Target, a 5-formyltetrahydrofolate cyclo-ligase from Oribacterium sp. oral taxon 078: MGDEIRERKAREREEVAELRRGLSEEYCRSADAEISSRILQHPYFQQADTIFCYISVEKEPDTKLLLESAWQMGKRVSVPRCIPGRERWMEAVEIRSFQDLGAGVLGIPEPKPGLPLVEKEEIDLALIPCISADRSGRRLGHGAGYYDRFLEGQRMHRFCLCYEKLLLDKIFVDNHDIPMERVFSEDGVYPSFSAAEEDKQVGNSGSFLSKLRRFFHRI

Starting binder, a three-helix minibinder of 65 residues: MKKLFKFIDSLKEVIEEYPDFFEGFSKQELEFLIEFLVQEYNEQKKKNPKLTTKDFIKALKKVLK

Structure prediction before any mutation:
């Protein structure tokens, strides 16, 4: 029989992998710029002292500008290191420039040995990769569970980056899958203060926005 | 130094201090409100670099009173 969710996830990963292979460089470049702009403008990124951010590879939303901007703003920047011989174990390693990265296994950049570790409780904001996500904040990862184990029980804010063309309507999850607080694409930030949820409560939506505007007139 | 969590915790404490004002807010609405308040602080700080989060909290409580 096997786990039905596990089988569905495997099919979804293969489908999305095919879509990802079809993405053009021009699309990715344009989407990368927009995704980075949305994250840079987010108040939690602006206020974060310590971030955890993946090092992007081909046809993942690019993180170079985010990392450079974080350093320029004086933030502590940490990146993942996967620990050999431990399934789903990774640690946060402080880097202060791209020169702190070496050629890792298969040429994938990873932090050099001997750099300081950042404790998970010190991280304000995590920028998380995915295979796919949905607009409710469910995330489909590569299947090994590294990020879900890393994030389990932690307070850090969890922002997922995903190209809009790779989003699915619904990601199937189990109780071990950690939800993302926000998913950033070139077209939006999800979940939004969505008209769909607020349309079900139109009076409440108007009242909420009205109350919020009154706060600003009095501050 | 975890100033973001400290500021967010302070905002949550204000919300809890005035439960009647925030009656009817869903959990998701409160999360968006906190994001919005952090954004508003950032914008006001640009106009007044001496503004502190403590000043902002004090002003917010004045509005809620």
């Amino acid at each position: 029989m096997g786990d039905e969710i596990r089988e569905r996830k495997a099919r979804e990963r293969e489908e999305v992998a095919e879509l990802r292979r079809g993405l053009s460089e021009e699309y990715c470049r344009s989407a990368d710029a927009e995704i980075s702009s949305r994250i840079l403008q987010h108040p939690y990124f602006q206020q974060a002292d310590t971030i955890f951010c993946y090092i992007s590879v081909e046809k993942e939303p690019d993180t170079k500008l985010l990392l450079e901007s974080a350093w320029q703003m004086g933030k502590r920047v940490s990146v993942p290191r996967c620990i050999p011989g431990r399934e789903r174990w990774m640690e946060a390693v402080e880097i202060r420039s791209f020169q702190d990265l070496g050629a890792g296994v298969l040429g994938i950049p990873e932090p050099k040995p001997g750099l300081p570790l950042v404790e998970k409780e010190e991280i304000d904001l995590a920028l998380i990769p995915c295979i796919s996500a949905d607009r409710s904040g469910r995330r489909l990862g590569h299947g090994a569970g590294y990020y879900d184990r890393f994030l389990e029980g932690q307070r850090m804010h969890r922002f997922c980056l995903c190209y809009e063309k790779l989003l699915l309507d619904k990601i199937f999850v189990d109780n071990h899958d950690i939800p993302m607080e926000r998913v950033f694409s070139e077209d939006g930030v999800y979940p939004s203060f969505s008209a769909a949820e607020e349309d079900k409560q139109v009076g409440n939506s108007g009242s909420f926005l009205s109350k919020l505007r009154r706060f600003f007139h009095r501050i | 130094m975890k100033k973001l969590f400290k500021f967010i915790d302070s905002l949550k404490e204000v919300i809890e201090e005035y439960p009647d004002f925030f009656e009817g807010f869903s959990k998701q609405e409160l999360e968006f409100l906190i994001e919005f308040l952090v954004q508003e602080y950032n914008e006001q700080k640009k106009k007044n670099p001496k503004l502190t989060t403590k000043d902002f909290i004090k002003a917010l409580k004045k509005v809620l009173k």

The site on the target combines a helical stretch around Tyr44, strand residues His157 and Arg182, neighbouring loops, and a C-terminal helix carrying Phe208, Leu212, Phe215 and Phe216. All structures and outcomes here come from computation, and none from experiment. Each step makes swaps in the parent sequence, the best binder so far.

## Step 1: positions 32 and 63

Problem: Binder Phe32 rests on target Phe193, and binder Val63 on target Phe215 and Arg218. With F32H+V63K, is the predicted complex more or less stable?

Solution: More stable, and both swaps carry forward. His32 keeps Phe193, adds target Arg182 and hydrogen-bonds to the target's Pro191 backbone. Lys63 bonds to the Arg218 backbone. Both can donate hydrogen bonds where their predecessors cannot, which may explain the gain.

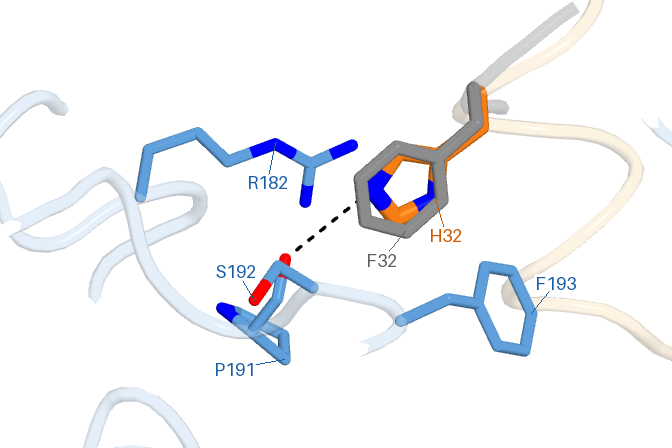
F32H beside target Arg182, Pro191 and Phe193, with the old side chain gray, the new one orange and the target blue. Here and below, any dashes link polar atoms that lie close in one sampled model; a bond that most other predictions lack is treated as absent in the text.

## Step 2: positions 29, 36, 60 and 64

Problem: Binder Glu29 touches target Phe193 and Phe208, while binder Phe36, Leu60 and Leu64 cover the target's C-terminal helix. Is predicted binding lost with E29R+F36L+L60M+L64Y?

Solution: Yes, it declines sharply, and the parent stays. No reliable pose emerges, so the charge reversal cannot be separated from the reshaping of the hydrophobic face.

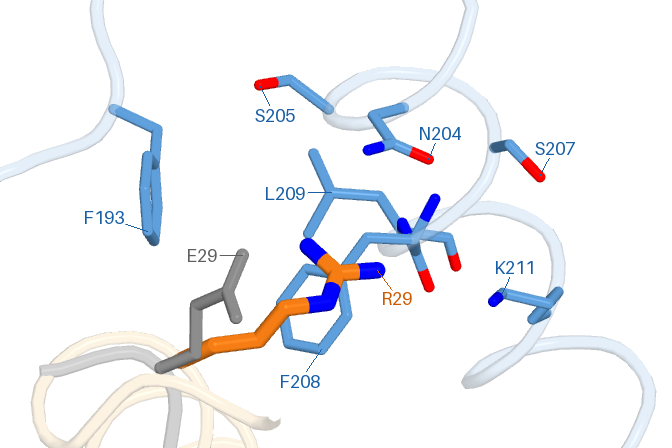
E29R overlaid on the parent's pose, near target Phe193, Phe208 and Lys211.

## Step 3: position 34

Problem: Binder Ile34, in helix 2, only grazes target Tyr44. What is the predicted verdict on I34L?

Solution: Neutral, so Ile34 stays. Leucine grazes the same ring, and such a marginal contact probably cannot distinguish the isomers.

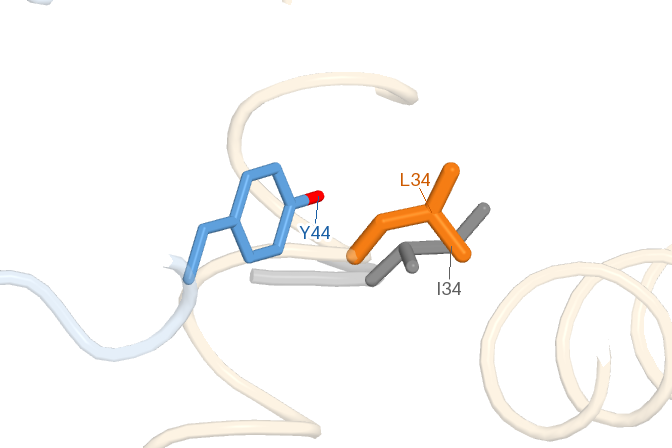
I34L beside target Tyr44.

## Step 4: positions 21 and 38

Problem: Binder Phe21 lies against target Phe215, and binder Val38 against target Pro43 and Tyr44. How would you describe the predicted impact of F21Y+V38F?

Solution: Strongly negative, with no dependable pose, and the pair is dropped. A phenyl ring may be too large for valine's place, though the new hydroxyl at 21 could also be responsible.

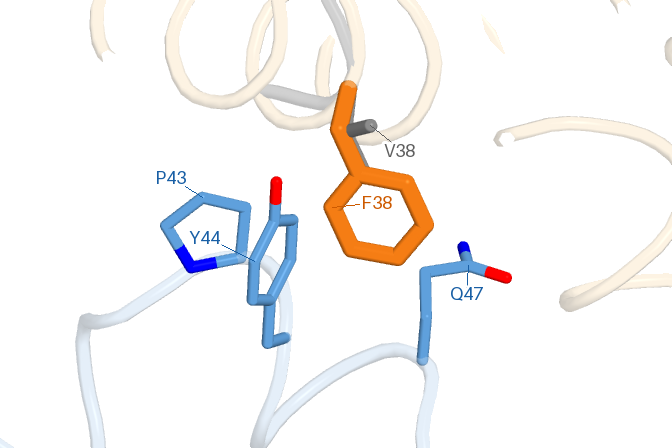
V38F overlaid on the parent's pose, near target Pro43, Tyr44 and Gln47.

## Step 5: position 56

Problem: Binder Phe56, in helix 3, touches the target's last residue, Ile219. Does F56Y make the modelled complex more or less stable?

Solution: About equally stable, and the parent is kept. Tyr56 has no lasting target contact, suggesting that this touch on the chain end is worth little.

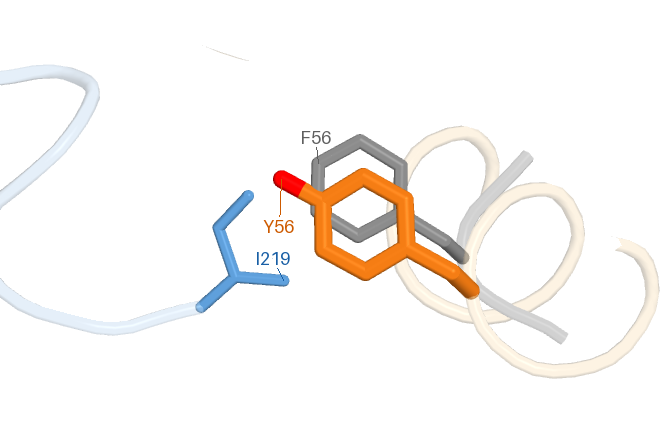
F56Y near target Ile219.

## Step 6: positions 8 and 21

Problem: Binder Ile8 sits on target Tyr44 and His157, and binder Phe21 on target Phe215. Does I8V+F21H cost predicted binding?

Solution: No, binding is gained, and this becomes the parent sequence. Val8 keeps both partners, while His21 only brushes target Arg218. The pose shifts, bringing binder Leu4 onto target Asp124 and His157. A shorter residue at 8 may let helix 1 settle differently, but either swap could drive the gain.

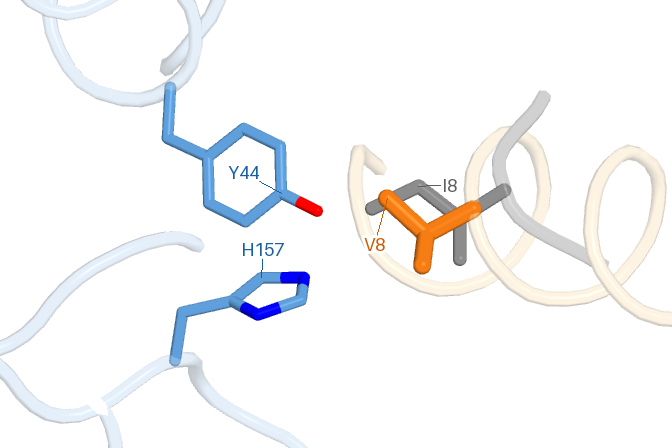
I8V beside target Tyr44 and His157.

## Step 7: positions 1, 22, 28 and 29

Problem: Binder Met1 skims target Asp49, binder Phe22 meets target Phe215, and binder Gln28 meets target Pro191. Binder Glu29 lies on target Phe208 and forms a salt bridge with target Lys211. What verdict is predicted for M1R+F22L+Q28Y+E29W?

Solution: Very unfavourable, with much weaker binding, so none is kept. There is no trustworthy pose to inspect, but adjacent large rings at 28 and 29 could crowd the start of helix 2.

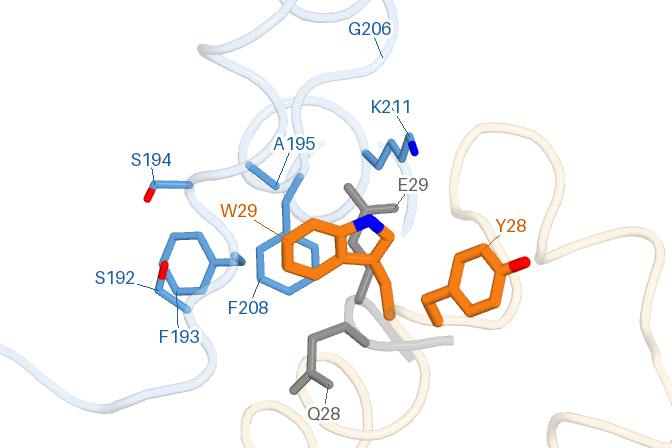
E29W+Q28Y overlaid on the parent's pose, near target Phe193, Ser194 and Phe208.

## Step 8: positions 3, 29, 39 and 40

Problem: Binder Lys3 grazes target Glu121, Glu122 and Asp124. Binder Glu29 still pairs with target Lys211, binder Gln39 touches target Pro43, and binder Glu40 has no steady partner. What impact would you expect from K3L+E29Y+Q39Y+E40L?

Solution: Heavily negative in the prediction, and the parent stands. The pose moves: Tyr29 lies against target Glu198, Gln201 and Val202, and Leu40 reaches target Arg213 and Phe216. Leu3 makes no stable contact, Tyr39 hardly reaches Pro43, and binder Leu4 leaves target Tyr44 and Asp124. The new packing apparently cannot repay these losses.

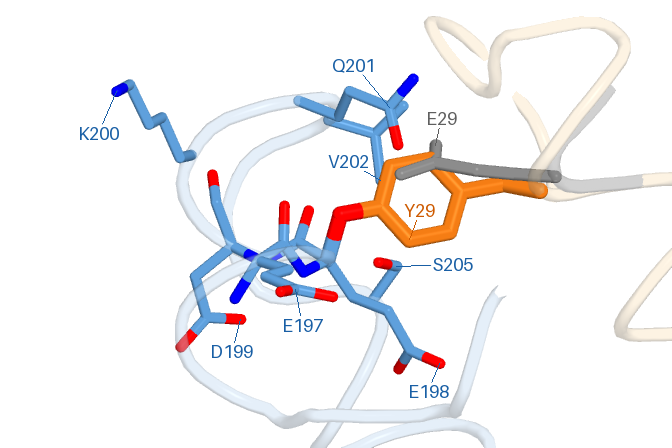
E29Y near target Glu198, Gln201 and Val202, with the old binder overlaid on the new pose.

## Step 9: positions 2, 19, 28 and 29

Problem: Binder Lys2 barely reaches target Asp49 and Asp124, and binder Pro19 has no regular partner. Binder Gln28 touches target Pro191, and binder Glu29 target Phe208 and Lys211. With K2T+P19G+Q28L+E29D, is the computed complex more or less stable?

Solution: More stable, and all four carry forward. In a shifted pose, Thr2 hydrogen-bonds to target Asp124, Leu28 spreads over target Pro191 through Phe193, and Asp29 hydrogen-bonds to target Ser194. Gly19 stays off the target. Compact side chains seem to suit these target loops, although no single swap can claim the credit.

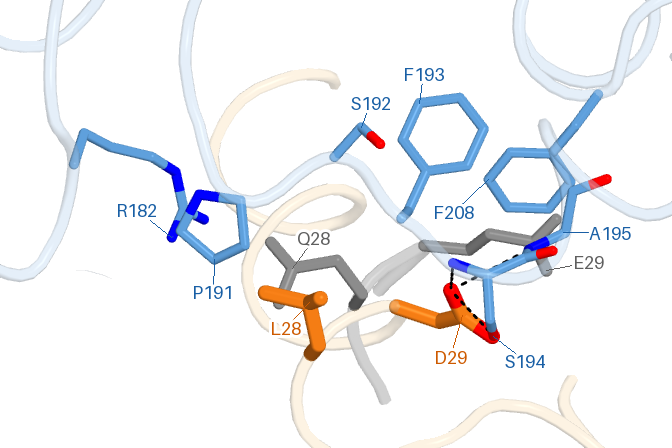
E29D+Q28L beside target Pro191, Ser192, Phe193 and Ser194.

## Step 10: positions 36 and 44

Problem: Binder Phe36 packs against target Leu212, Arg213 and Phe216, and binder Gln44 against target Ile219. Is predicted binding lost with F36A+Q44S?

Solution: No, it is preserved, though the parent remains. Neither small replacement holds a target contact. Gains elsewhere, such as binder Leu4 on target His157, may compensate, but the contacts do not really explain why losing the ring costs so little.

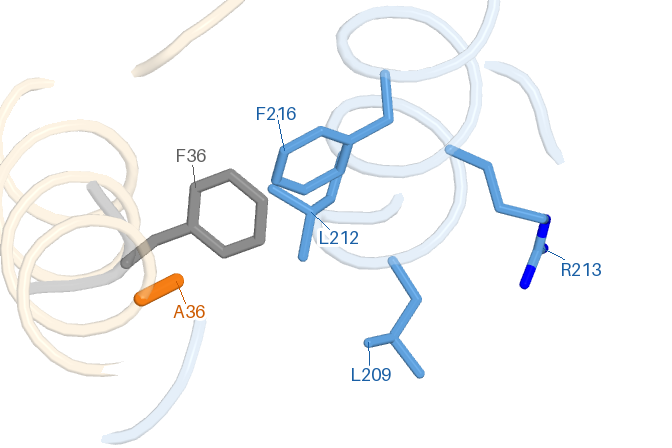
F36A near target Leu212, Arg213 and Phe216.

## Step 11: position 47

Problem: Binder Lys47, late in helix 2, has no steady contact with the target. What is the computed verdict on K47L?

Solution: Neutral, with binding essentially unchanged, and Lys47 stays. Leucine finds no partner either, so it presumably has no target surface to bury.

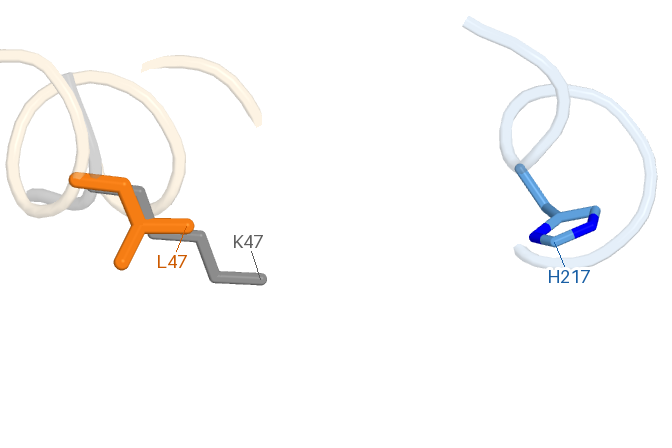
K47L with target His217.

## Step 12: position 34

Problem: Binder Ile34 still sits at the fringe of target Tyr44. How would you describe the predicted impact of I34V?

Solution: Negligible, most likely, and the swap is set aside. Valine skims the ring as isoleucine and leucine do, so the position seems indifferent among the three. The salt bridge from binder Asp9 to target Arg155 disappears without evident cost.

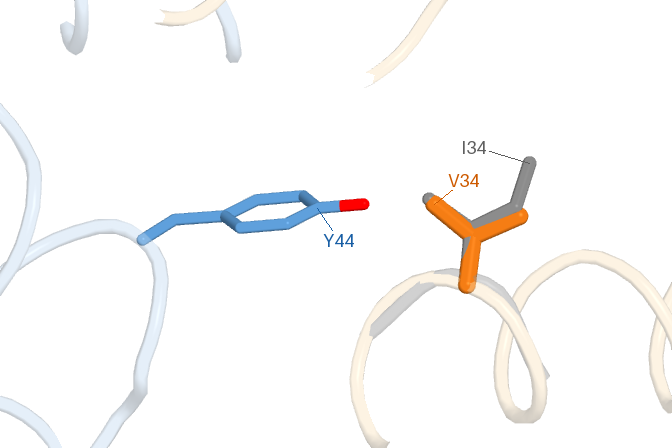
I34V beside target Tyr44.

## Step 13: positions 23 and 63

Problem: Binder Glu23 has no fixed partner. Binder Lys63 touches target Phe215 and Phe216 and hydrogen-bonds to the Phe215 backbone. Does E23P+K63V leave the modelled complex more or less stable?

Solution: Less stable, so the parent holds. The pose shifts, Pro23 brushes target Ser205, and Val63 touches target Lys211 and Phe215 without the hydrogen bond. Together with step 1, this suggests lysine suits position 63, but proline may also distort the binder's loop.

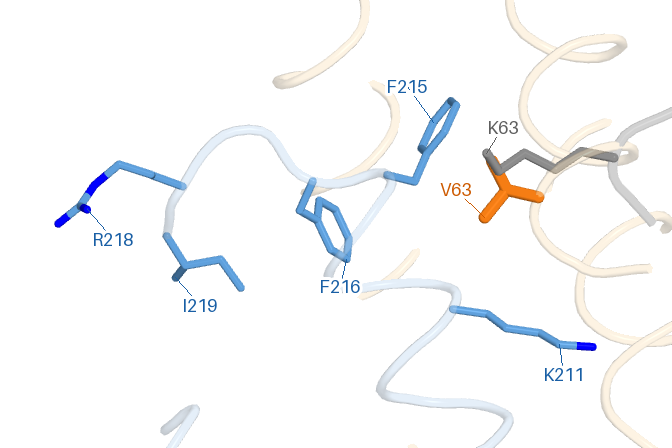
K63V near target Lys211, Phe215 and Phe216.

## Step 14: positions 4 and 28

Problem: Binder Leu4 touches target Asp124, and binder Leu28 spans target Pro191 through Phe193. Is binding expected to suffer with L4F+L28F?

Solution: Yes, predicted binding declines, and both leucines stay. Phe4 adds target Tyr44, Gln47 and His157, but binder Val8 loses Tyr44. Phe28 keeps only Pro191, and binder Asp29 loses its bond to the target's Ser194 backbone. Either ring may be displacing its neighbours.

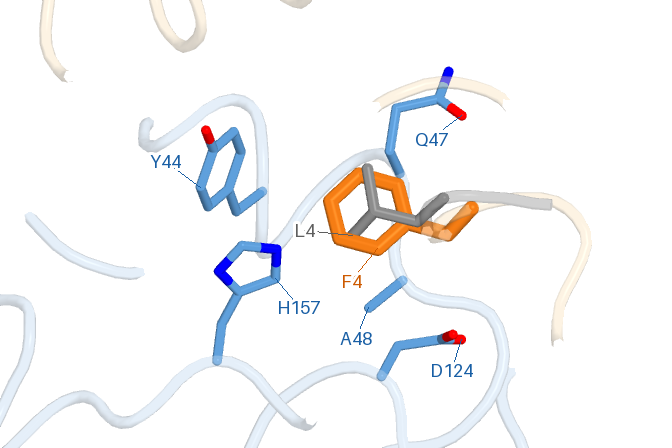
L4F among target Tyr44, Gln47, Asp124 and His157.

## Step 15: position 5

Problem: Binder Phe5, in helix 1, lies on target Arg155 and Met156. What is the predicted verdict on F5L?

Solution: Favourable: binding improves, and the swap is adopted. Leu5 keeps Arg155 and trades Met156 for target His157, which binder Leu4 and Val8 now reach too. The smaller side chain probably lets helix 1 close onto that histidine, and here the gain belongs to one swap.

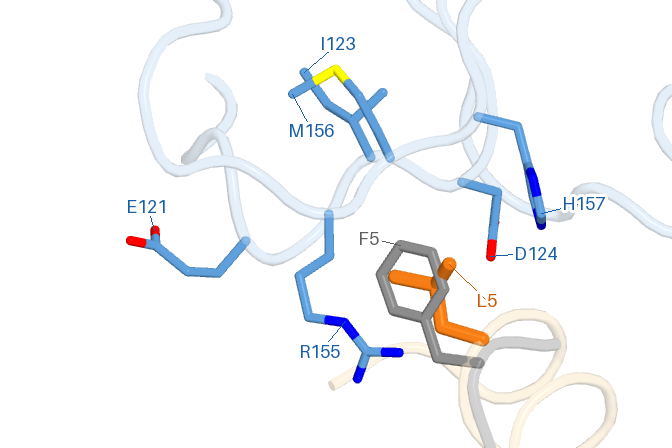
F5L beside target Arg155, Met156 and His157.

## Step 16: positions 2 and 35

Problem: Binder Thr2 hydrogen-bonds to target Asp124. Binder Glu35 sits near the like charge of target Glu181, touches target Tyr44, hydrogen-bonds to target His42 and forms a salt bridge with target Arg182. What impact do you predict for T2N+E35K?

Solution: Severely negative in the model, with no credible pose, and the pair is discarded. Lysine might suit Glu181, but it would face Arg182 with a like charge and cannot accept a hydrogen bond from His42. That is the likelier cause, though T2N is not tested alone.

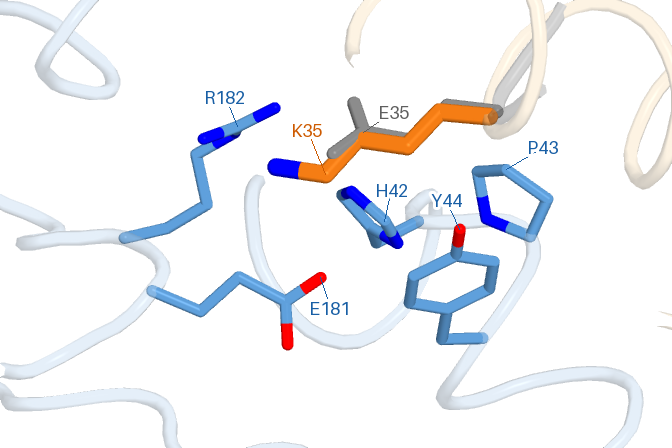
E35K overlaid on the parent's pose, near target His42, Glu181 and Arg182.

## What the target wants

The best design comes from step 15 and is predicted to bind far better than the start: MTKLLKFVDSLKEVIEEYGDHFEGFSKLDLEHLIEFLVQEYNEQKKKNPKLTTKDFIKALKKKLK

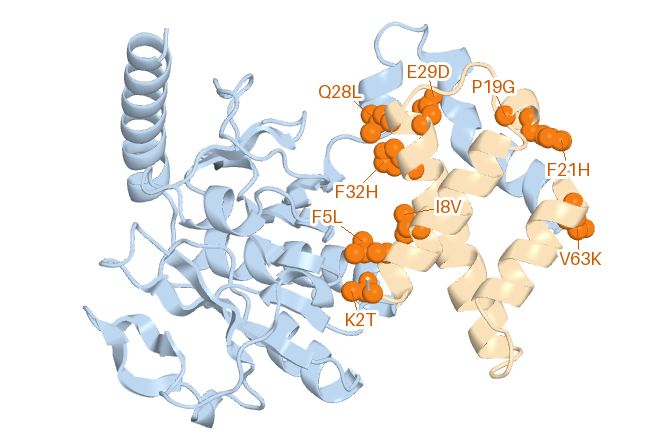
The final complex, with the target pale blue, the binder pale orange and side chains that differ from the start as orange spheres.

At the binder's N-terminus, the predictions favor a small hydrogen-bonding Thr2 against target Asp124, then modest aliphatic side chains, Leu4, Leu5 and Val8, around target Tyr44 and His157. Leucine at 5 has the most direct support.

Along binder helix 2, they favor Leu28 on target Pro191 and Phe193, His32 bonding to that loop's backbone, and acidic Glu31 and Glu35 facing target Arg182. Compact binder Val38 fits against target Pro43 and Tyr44, and polar binder Asn42 bonds to target Gln46 and Gln47.

Hydrophobic binder residues 25, 33, 36, 37, 60 and 64 cover the target's C-terminal helix, although Phe36 appears dispensable. Binder Asp29 and Lys63 arrive in improving combinations but are not among the final contacts, so their roles are less certain.

The predictions discourage aromatic rings at binder positions 4, 28, 29 and 38, and positive charge at 29 or 35, with the caution that each appears only alongside other swaps.